Side-chain swaps in a minibinder against a Paenibacillus ABC transporter protein

The target is an ABC transporter ATP-binding protein from Paenibacillus, or possibly one domain of it, and the starting design is a 90-residue minibinder. All structures and binding effects described here are computed predictions, not laboratory measurements.

Target sequence: MDLFSRERLLASISELVRRPDAPTLIYVTHHTEEIVPELGHALLLRRGQAFRSGPVSEVLTSNSLSEFFEAPVAVERHDGRVYVRAI

Starting design: MSEIKKPLLLPKDIKKIRIRFLNGSREPIEFEFDSDSPDPNKLVLPFDESTEEIELELTAIDRNGNEITYDVKIFIDDDGNLIILVRRKR

The two are predicted to dock like this:
Amino acid sequence: MDLFSRERLLASISELVRRPDAPTLIYVTHHTEEIVPELGHALLLRRGQAFRSGPVSEVLTSNSLSEFFEAPVAVERHDGRVYVRAI
Amino acid sequence: MSEIKKPLLLPKDIKKIRIRFLNGSREPIEFEFDSDSPDPNKLVLPFDESTEEIELELTAIDRNGNEITYDVKIFIDDDGNLIILVRRKR
Repeated sequence: MDLFSRERLLASISELVRRPDAPTLIYVTHHTEEIVPELGHALLLRRGQAFRSGPVSEVLTSNSLSEFFEAPVAVERHDGRVYVRAI
Repeated sequence: MSEIKKPLLLPKDIKKIRIRFLNGSREPIEFEFDSDSPDPNKLVLPFDESTEEIELELTAIDRNGNEITYDVKIFIDDDGNLIILVRRKR
């Protein structure tokens, strides 16, 4: 999926999940920058198995993701999107 | 089995999601959603770059206890595209 198709999909997801009749939605990704702020729960999968689960605010932190990646990382948020940088 | 890169959409009145990994020995993971809570029934599954394939069974349970179960297969194809294959089991 190219860049514009991805951003269009993410915008559609954000719009859909803000509706009062929104469906239950599961989004699968290997790019943390695809995680829109309306996604409230996370399940980290490492080597195809559950690693850690819970609210996004607890799971997608610098400490948690450093354990997940087995390397020090910094988590940065811009407009609610999650960016990860090796440190 | 039909495939595309898109979110999995489930009915709106789901109170619990159970995920069981078909190639693992771990216990199922359960998410409970309080229908009276402002918490969104929205789940993201980030996975690491070393993961070749994920096979799981996903069960959605509504407020009346009705269950819908899916087989889900997730992988990255040779072109680097995320592929999600879903089949309703029952």

The binder's third strand, from Lys42 to Phe47, lies between two target strands, making backbone hydrogen bonds to target Leu25, Tyr27 and Thr29 on one side and His41, Leu43 and Leu45 on the other. A binder loop around Leu8 runs along target Thr24 to Ile26, while side chains from other binder strands cover target Ile26, Val28 and Leu45. Each mutant is made from, and compared with, the best design so far, called the reference.

1. Following Leu43Ile, the complex with the target is predicted to be about equally stable. In the binder's third strand, isoleucine keeps the backbone bonds to target Leu25 and Tyr27 and the packing against Ile26 and His41, though it misses Ala42. The two similarly sized hydrophobic residues seem interchangeable here, and the reference keeps leucine.

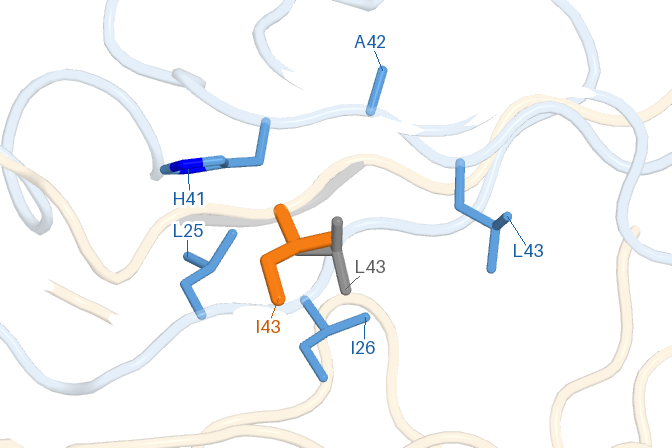
Binder Leu43Ile, with the old side chain gray, the new one orange, and target Leu25, Ile26, His41, Ala42 and Leu43 blue. The close-ups each come from a single predicted structure, whose polar contacts are dashed; the text goes by what most predictions agree on, which may be fewer bonds.

2. As a result of Leu43Ala, predicted affinity toward the target falls. The backbone bonds survive, but the short methyl group no longer reaches target Ile26, His41 or Ala42, and binder Lys42 and Phe47 also lose some packing. Strand pairing probably needs the support of a larger side chain here, and the swap is dropped.

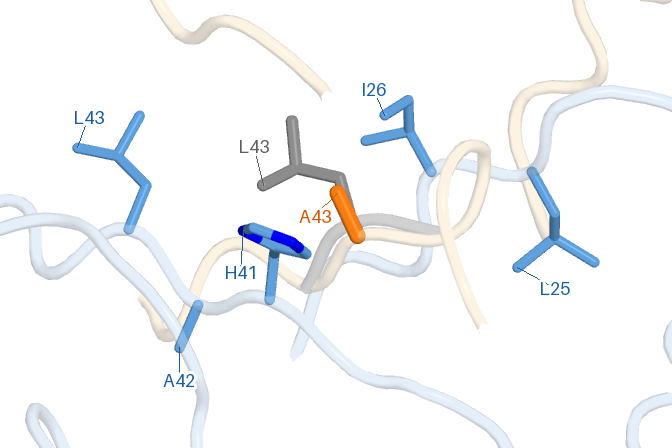
Binder Leu43Ala among target Leu25, Ile26, His41 and Ala42.

3. The modelled grip of the Pro46Leu mutant on the target tightens. Proline, in the binder's third strand, touches target Leu44 and bonds to the backbone of target Leu45. Leucine keeps both interactions, reaches target Thr29, His30, Thr32 and Phe68, and adds a backbone bond to target Leu43. The gain plausibly comes from wider packing and from the amide hydrogen that proline lacks. This mutant becomes the reference.

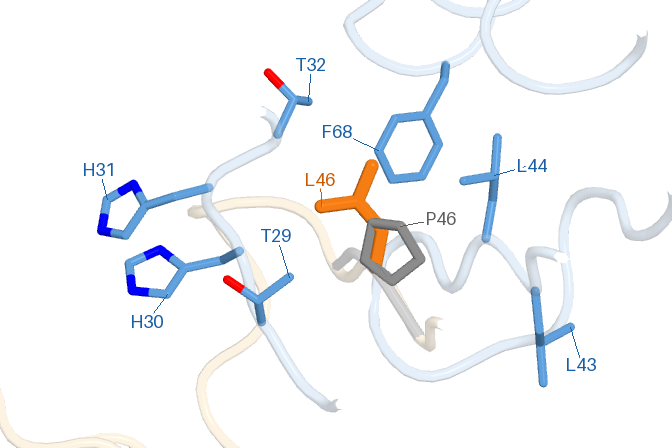
Binder Pro46Leu with target Thr29, His30, Thr32, Leu43, Leu44 and Phe68.

4. Set against the reference, Leu45Met roughly matches it in predicted binding. Methionine preserves this strand position's backbone bonds to target Tyr27 and Thr29 and its packing against target Val28, Leu43 and Leu45. The flexible chain also reaches target Ile26, to no clear benefit, so leucine stays.

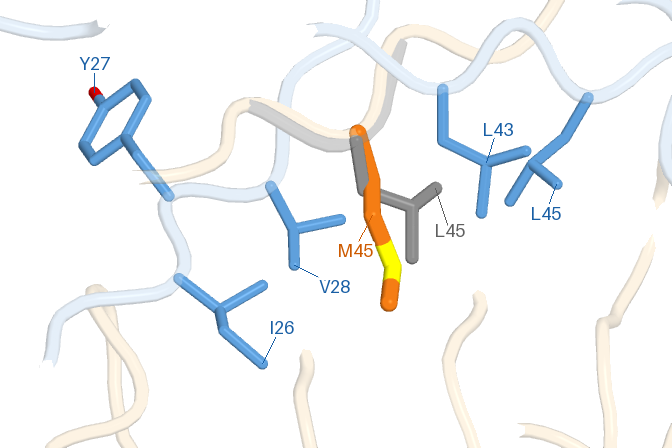
Binder Leu45Met beside target Ile26, Val28, Leu43 and Leu45.

5. Following Leu43Glu, the modelled complex is less stable. Glutamate loses leucine's backbone bonds to target Leu25 and Tyr27 and its packing against Ile26, and only grazes Leu25, Leu39 and His41. A charge is probably costly to bury in these largely nonpolar surroundings and may disturb the strand pairing. The swap is discarded.

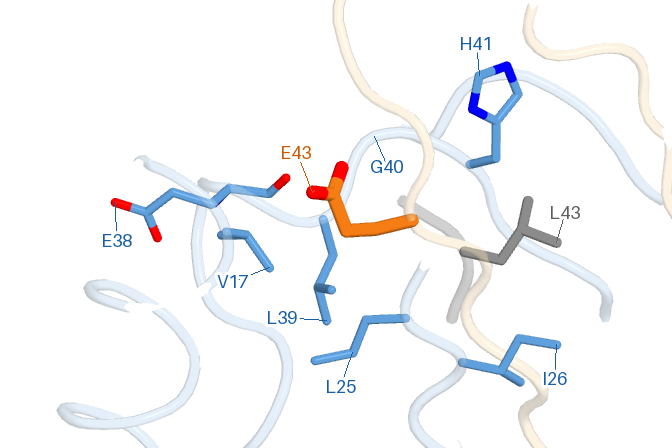
Binder Leu43Glu near target Leu25, Ile26, Leu39 and His41.

6. With Leu8Phe, predicted affinity is neither gained nor lost. Either residue in this binder loop bonds to the backbone of target Ile26 and rests against that residue. The larger aromatic ring finds no additional partner, and the reference stands.

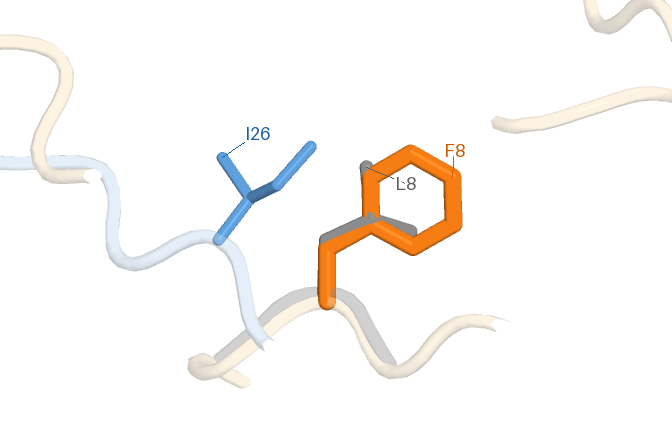
Binder Leu8Phe next to target Ile26.

7. The computed grip of the Arg26Lys mutant neither tightens nor loosens. Arginine, in a binder loop, only brushes target Gln49 and Ala50, and lysine makes no lasting contact. There appears to be little at stake at this fringe position, which remains arginine.

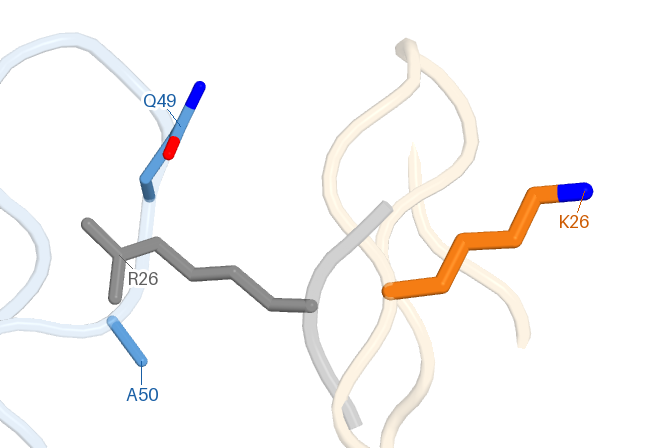
Binder Arg26Lys near target Gln49 and Ala50.

8. Compared with the reference, Leu8Ile outperforms it in predicted binding. The contacts do not explain why: the loop's backbone bond to target Ile26 remains, while the packing against that residue disappears. One possibility is that isoleucine, which branches at its beta carbon, favors the extended backbone suited to lying along a strand. The swap joins Pro46Leu in the reference.

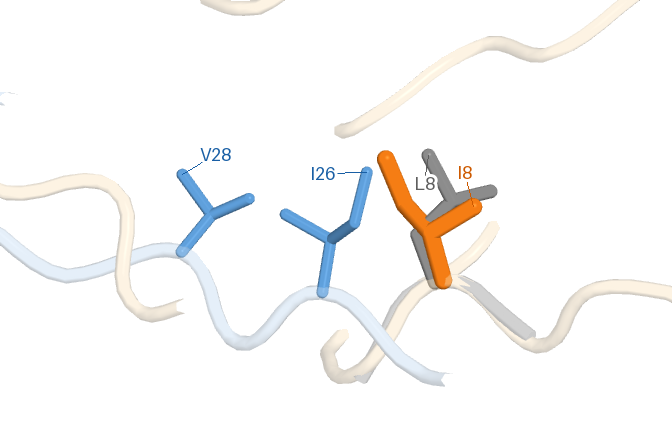
Binder Leu8Ile with target Ile26 and Val28.

9. Following Leu43Ile on this updated reference, the complex is expected to be about as stable as before. Isoleucine again holds the backbone bonds and the contacts with target Ile26 and His41 while giving up Ala42, which suggests that touching Ala42 matters little. Leucine is retained.

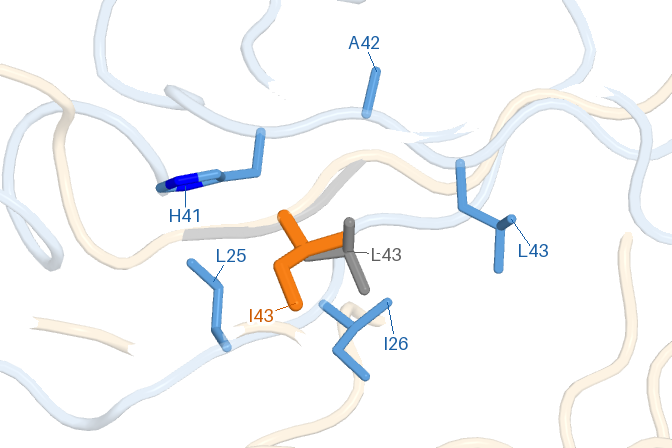
Binder Leu43Ile among target Leu25, Ile26, His41 and Ala42.

10. As a result of Phe47Trp, computed affinity drops. At the end of the binder's third strand, phenylalanine lies against target Val28, Thr29 and His30. Tryptophan keeps the backbone bond to Thr29 but packs only against His30. Its double ring may be too bulky to settle next to Val28, and the swap is not kept.

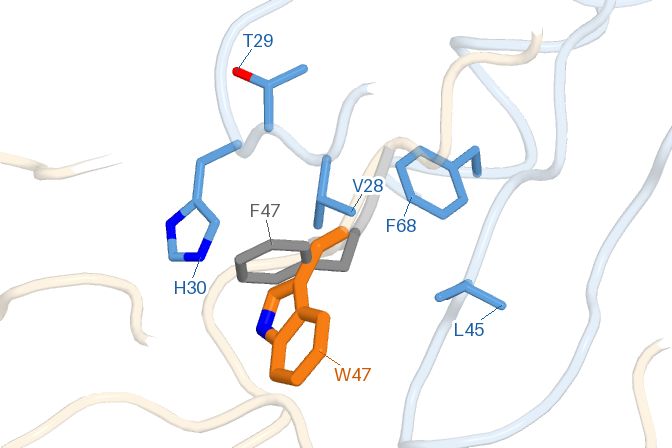
Binder Phe47Trp beside target Val28, Thr29 and His30.

11. The predicted grip of the Phe47Leu mutant is essentially unchanged. Leucine keeps the backbone bond and the contacts with target Val28 and His30, trading packing against target Thr29 for target Leu45. Taken with tryptophan, this suggests that a hydrophobic fit against Val28 counts for more than an aromatic ring. Phenylalanine stays.

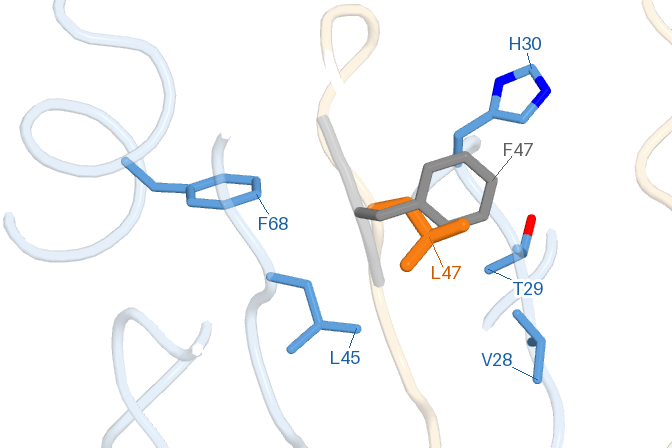
Binder Phe47Leu beside target Val28, Thr29, His30 and Leu45.

12. Phe31Leu stands level with the reference in modelled binding. Phenylalanine, on the binder's second strand, covers target Leu43 and Ser53, whereas leucine merely skims Ser53. Binder Ile29 now touches target Leu43, which may offset the loss. The reference is unchanged.

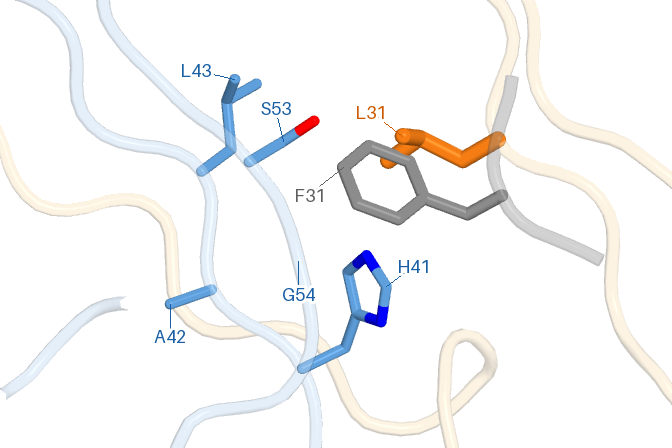
Binder Phe31Leu with target His41, Leu43 and Ser53.

13. Following Pro40His, the predicted complex is about equally stable. Proline, in the loop before the binder's third strand, makes only glancing contact with target Glu38, Gly40 and His41, and histidine finds no steady partner. Neither side chain seems to contribute much, and proline remains.

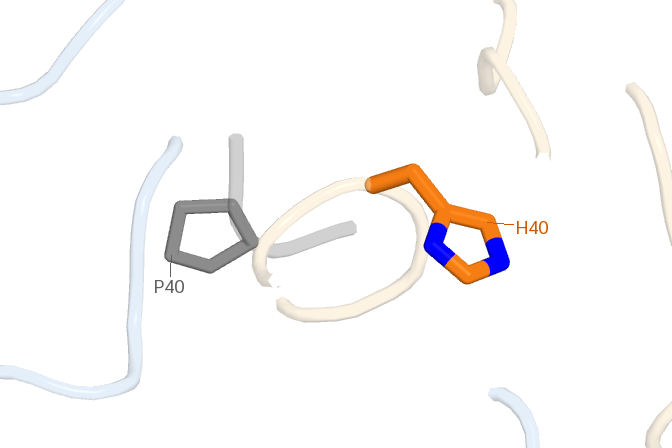
Binder Pro40His, with the old binder laid onto the new pose and no target residue close enough to be drawn.

14. As a result of Leu46Asn, modelled affinity declines. Asparagine retains the backbone bonds to target Leu43 and Leu45, still touches Leu44, and adds a hydrogen bond to the backbone of target Thr29. However, it gives up the packing against target Thr29, His30, Thr32 and Phe68. Leucine's value therefore seems to extend beyond its backbone to its nonpolar bulk, and it stays.

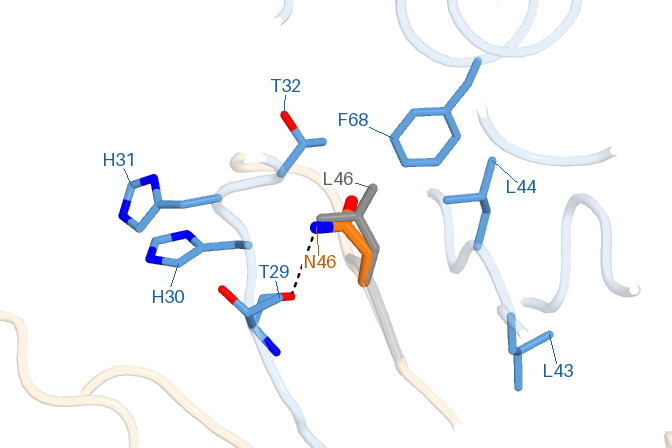
Binder Leu46Asn with target Thr29, His30, Thr32, Leu44 and Phe68.

15. The grip of the Lys6Asn mutant is predicted to tighten. Lysine, in the loop near the binder's N-terminus, leans on target Tyr27 and forms a salt bridge with target Glu34. Asparagine gives up that bridge, but touches both Tyr27 and Val28 and hydrogen-bonds to the Val28 backbone. A short side chain fastened to the target backbone may be worth more than a charge pair on a long, mobile one. This mutant becomes the reference.

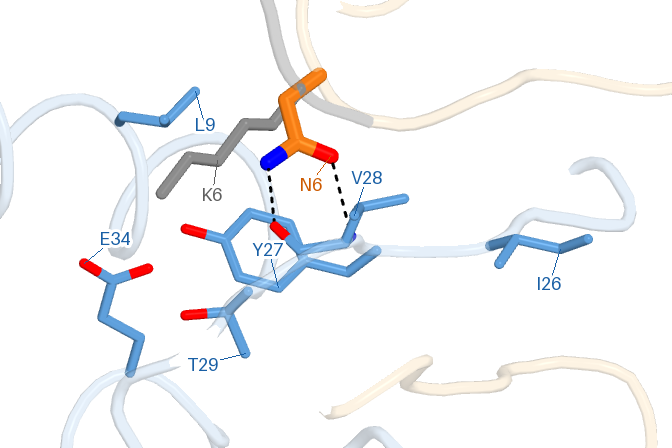
Binder Lys6Asn near target Tyr27, Val28 and Glu34.

16. Against the reference, Ile8Val comes out about even in predicted binding. Both residues meet the target only through the backbone bond to its Ile26. Valine is also beta-branched, so the result fits the idea that backbone preference matters more than size in this spot. Isoleucine is kept.

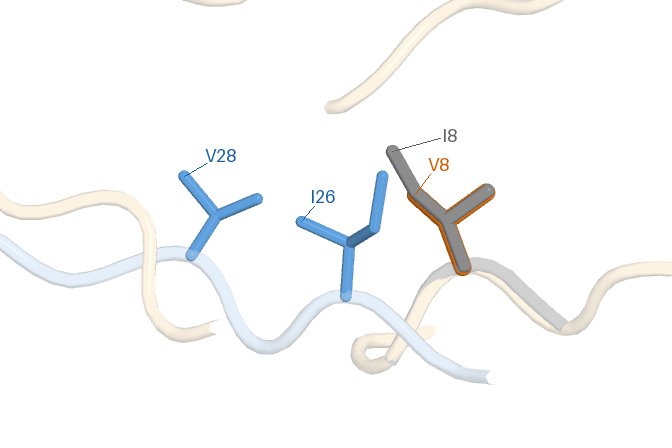
Binder Ile8Val with target Ile26 and Val28.

17. Following Leu45Met on the current reference, the computed stability of the complex is much the same. Methionine keeps the backbone bonds and the packing against target Val28 and Leu45, and again adds target Ile26. An extra contact need not improve a design, and leucine stays.

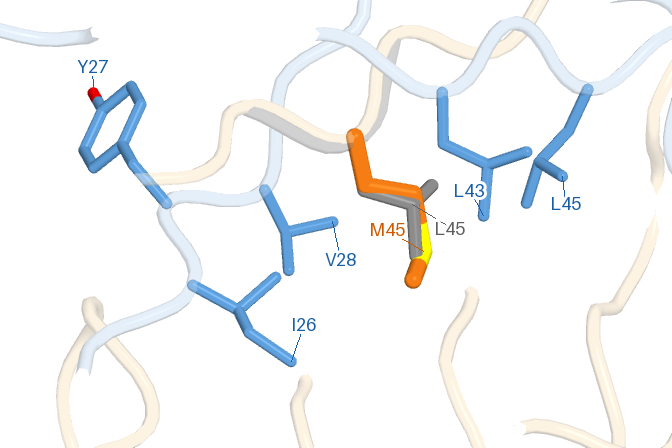
Binder Leu45Met beside target Ile26, Tyr27, Val28 and Leu45.

18. With Ile17Leu, expected affinity is neither gained nor lost. Isoleucine, on the binder's first strand, scarcely reaches target Thr24 and Ile26, while leucine settles against Ile26. Binder Leu43 and Leu58 already cover that residue, perhaps leaving little to gain. The swap is not adopted.

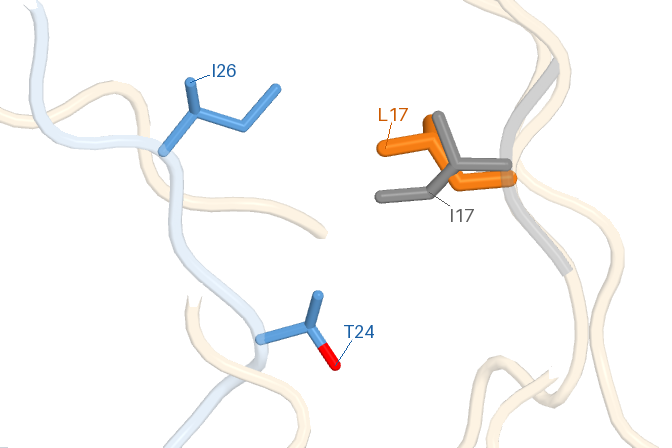
Binder Ile17Leu near target Thr24 and Ile26.

19. The modelled grip of the Leu43Ile mutant, made from the current reference, neither tightens nor loosens. Both residues bond to the backbone of target Leu25 and Tyr27 and pack against target Ile26 and His41. With nothing in these contacts to separate them, leucine remains.

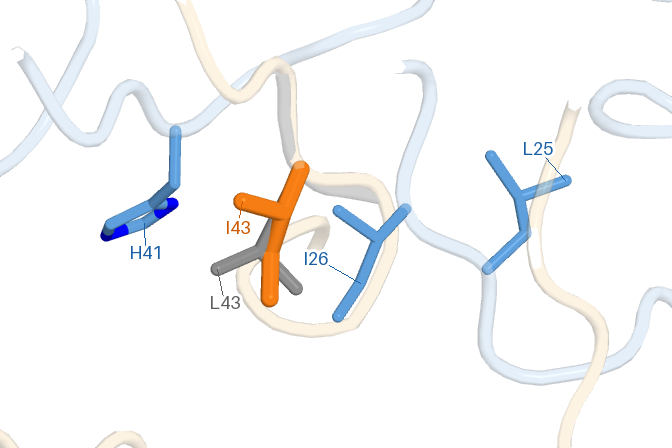
Binder Leu43Ile among target Leu25, Ile26 and His41.

The best design overall carries Lys6Asn + Leu8Ile + Pro46Leu. It is predicted to bind far better than the starting design, and its interface is modelled with confidence.

Final design: MSEIKNPILLPKDIKKIRIRFLNGSREPIEFEFDSDSPDPNKLVLLFDESTEEIELELTAIDRNGNEITYDVKIFIDDDGNLIILVRRKR

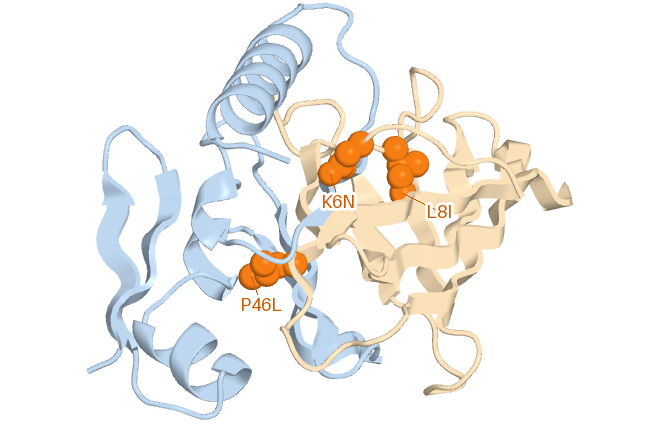
The whole final complex, with the target pale blue, the binder pale orange, and the side chains changed by Lys6Asn + Leu8Ile + Pro46Leu as orange spheres.

For this target, the predictions favor a binder strand, positions 42 to 47, that pairs with target backbone on both sides and carries well-fitted hydrophobic side chains. That means leucine or isoleucine at binder position 43 against target Ile26 and His41, leucine or methionine at 45 over target Val28 and Leu45, leucine at 46 reaching target Thr32 and Phe68, and phenylalanine or leucine at 47 against target Val28 and His30.

In the binder's N-terminal loop, they favor asparagine at 6, bonded to the backbone of target Val28, and beta-branched isoleucine or valine at 8. The swaps tried at binder positions 17, 26, 31 and 40 make little predicted difference. The choices to avoid, by the same predictions, are tiny alanine or charged glutamate at 43, proline or polar asparagine at 46, and bulky tryptophan at 47.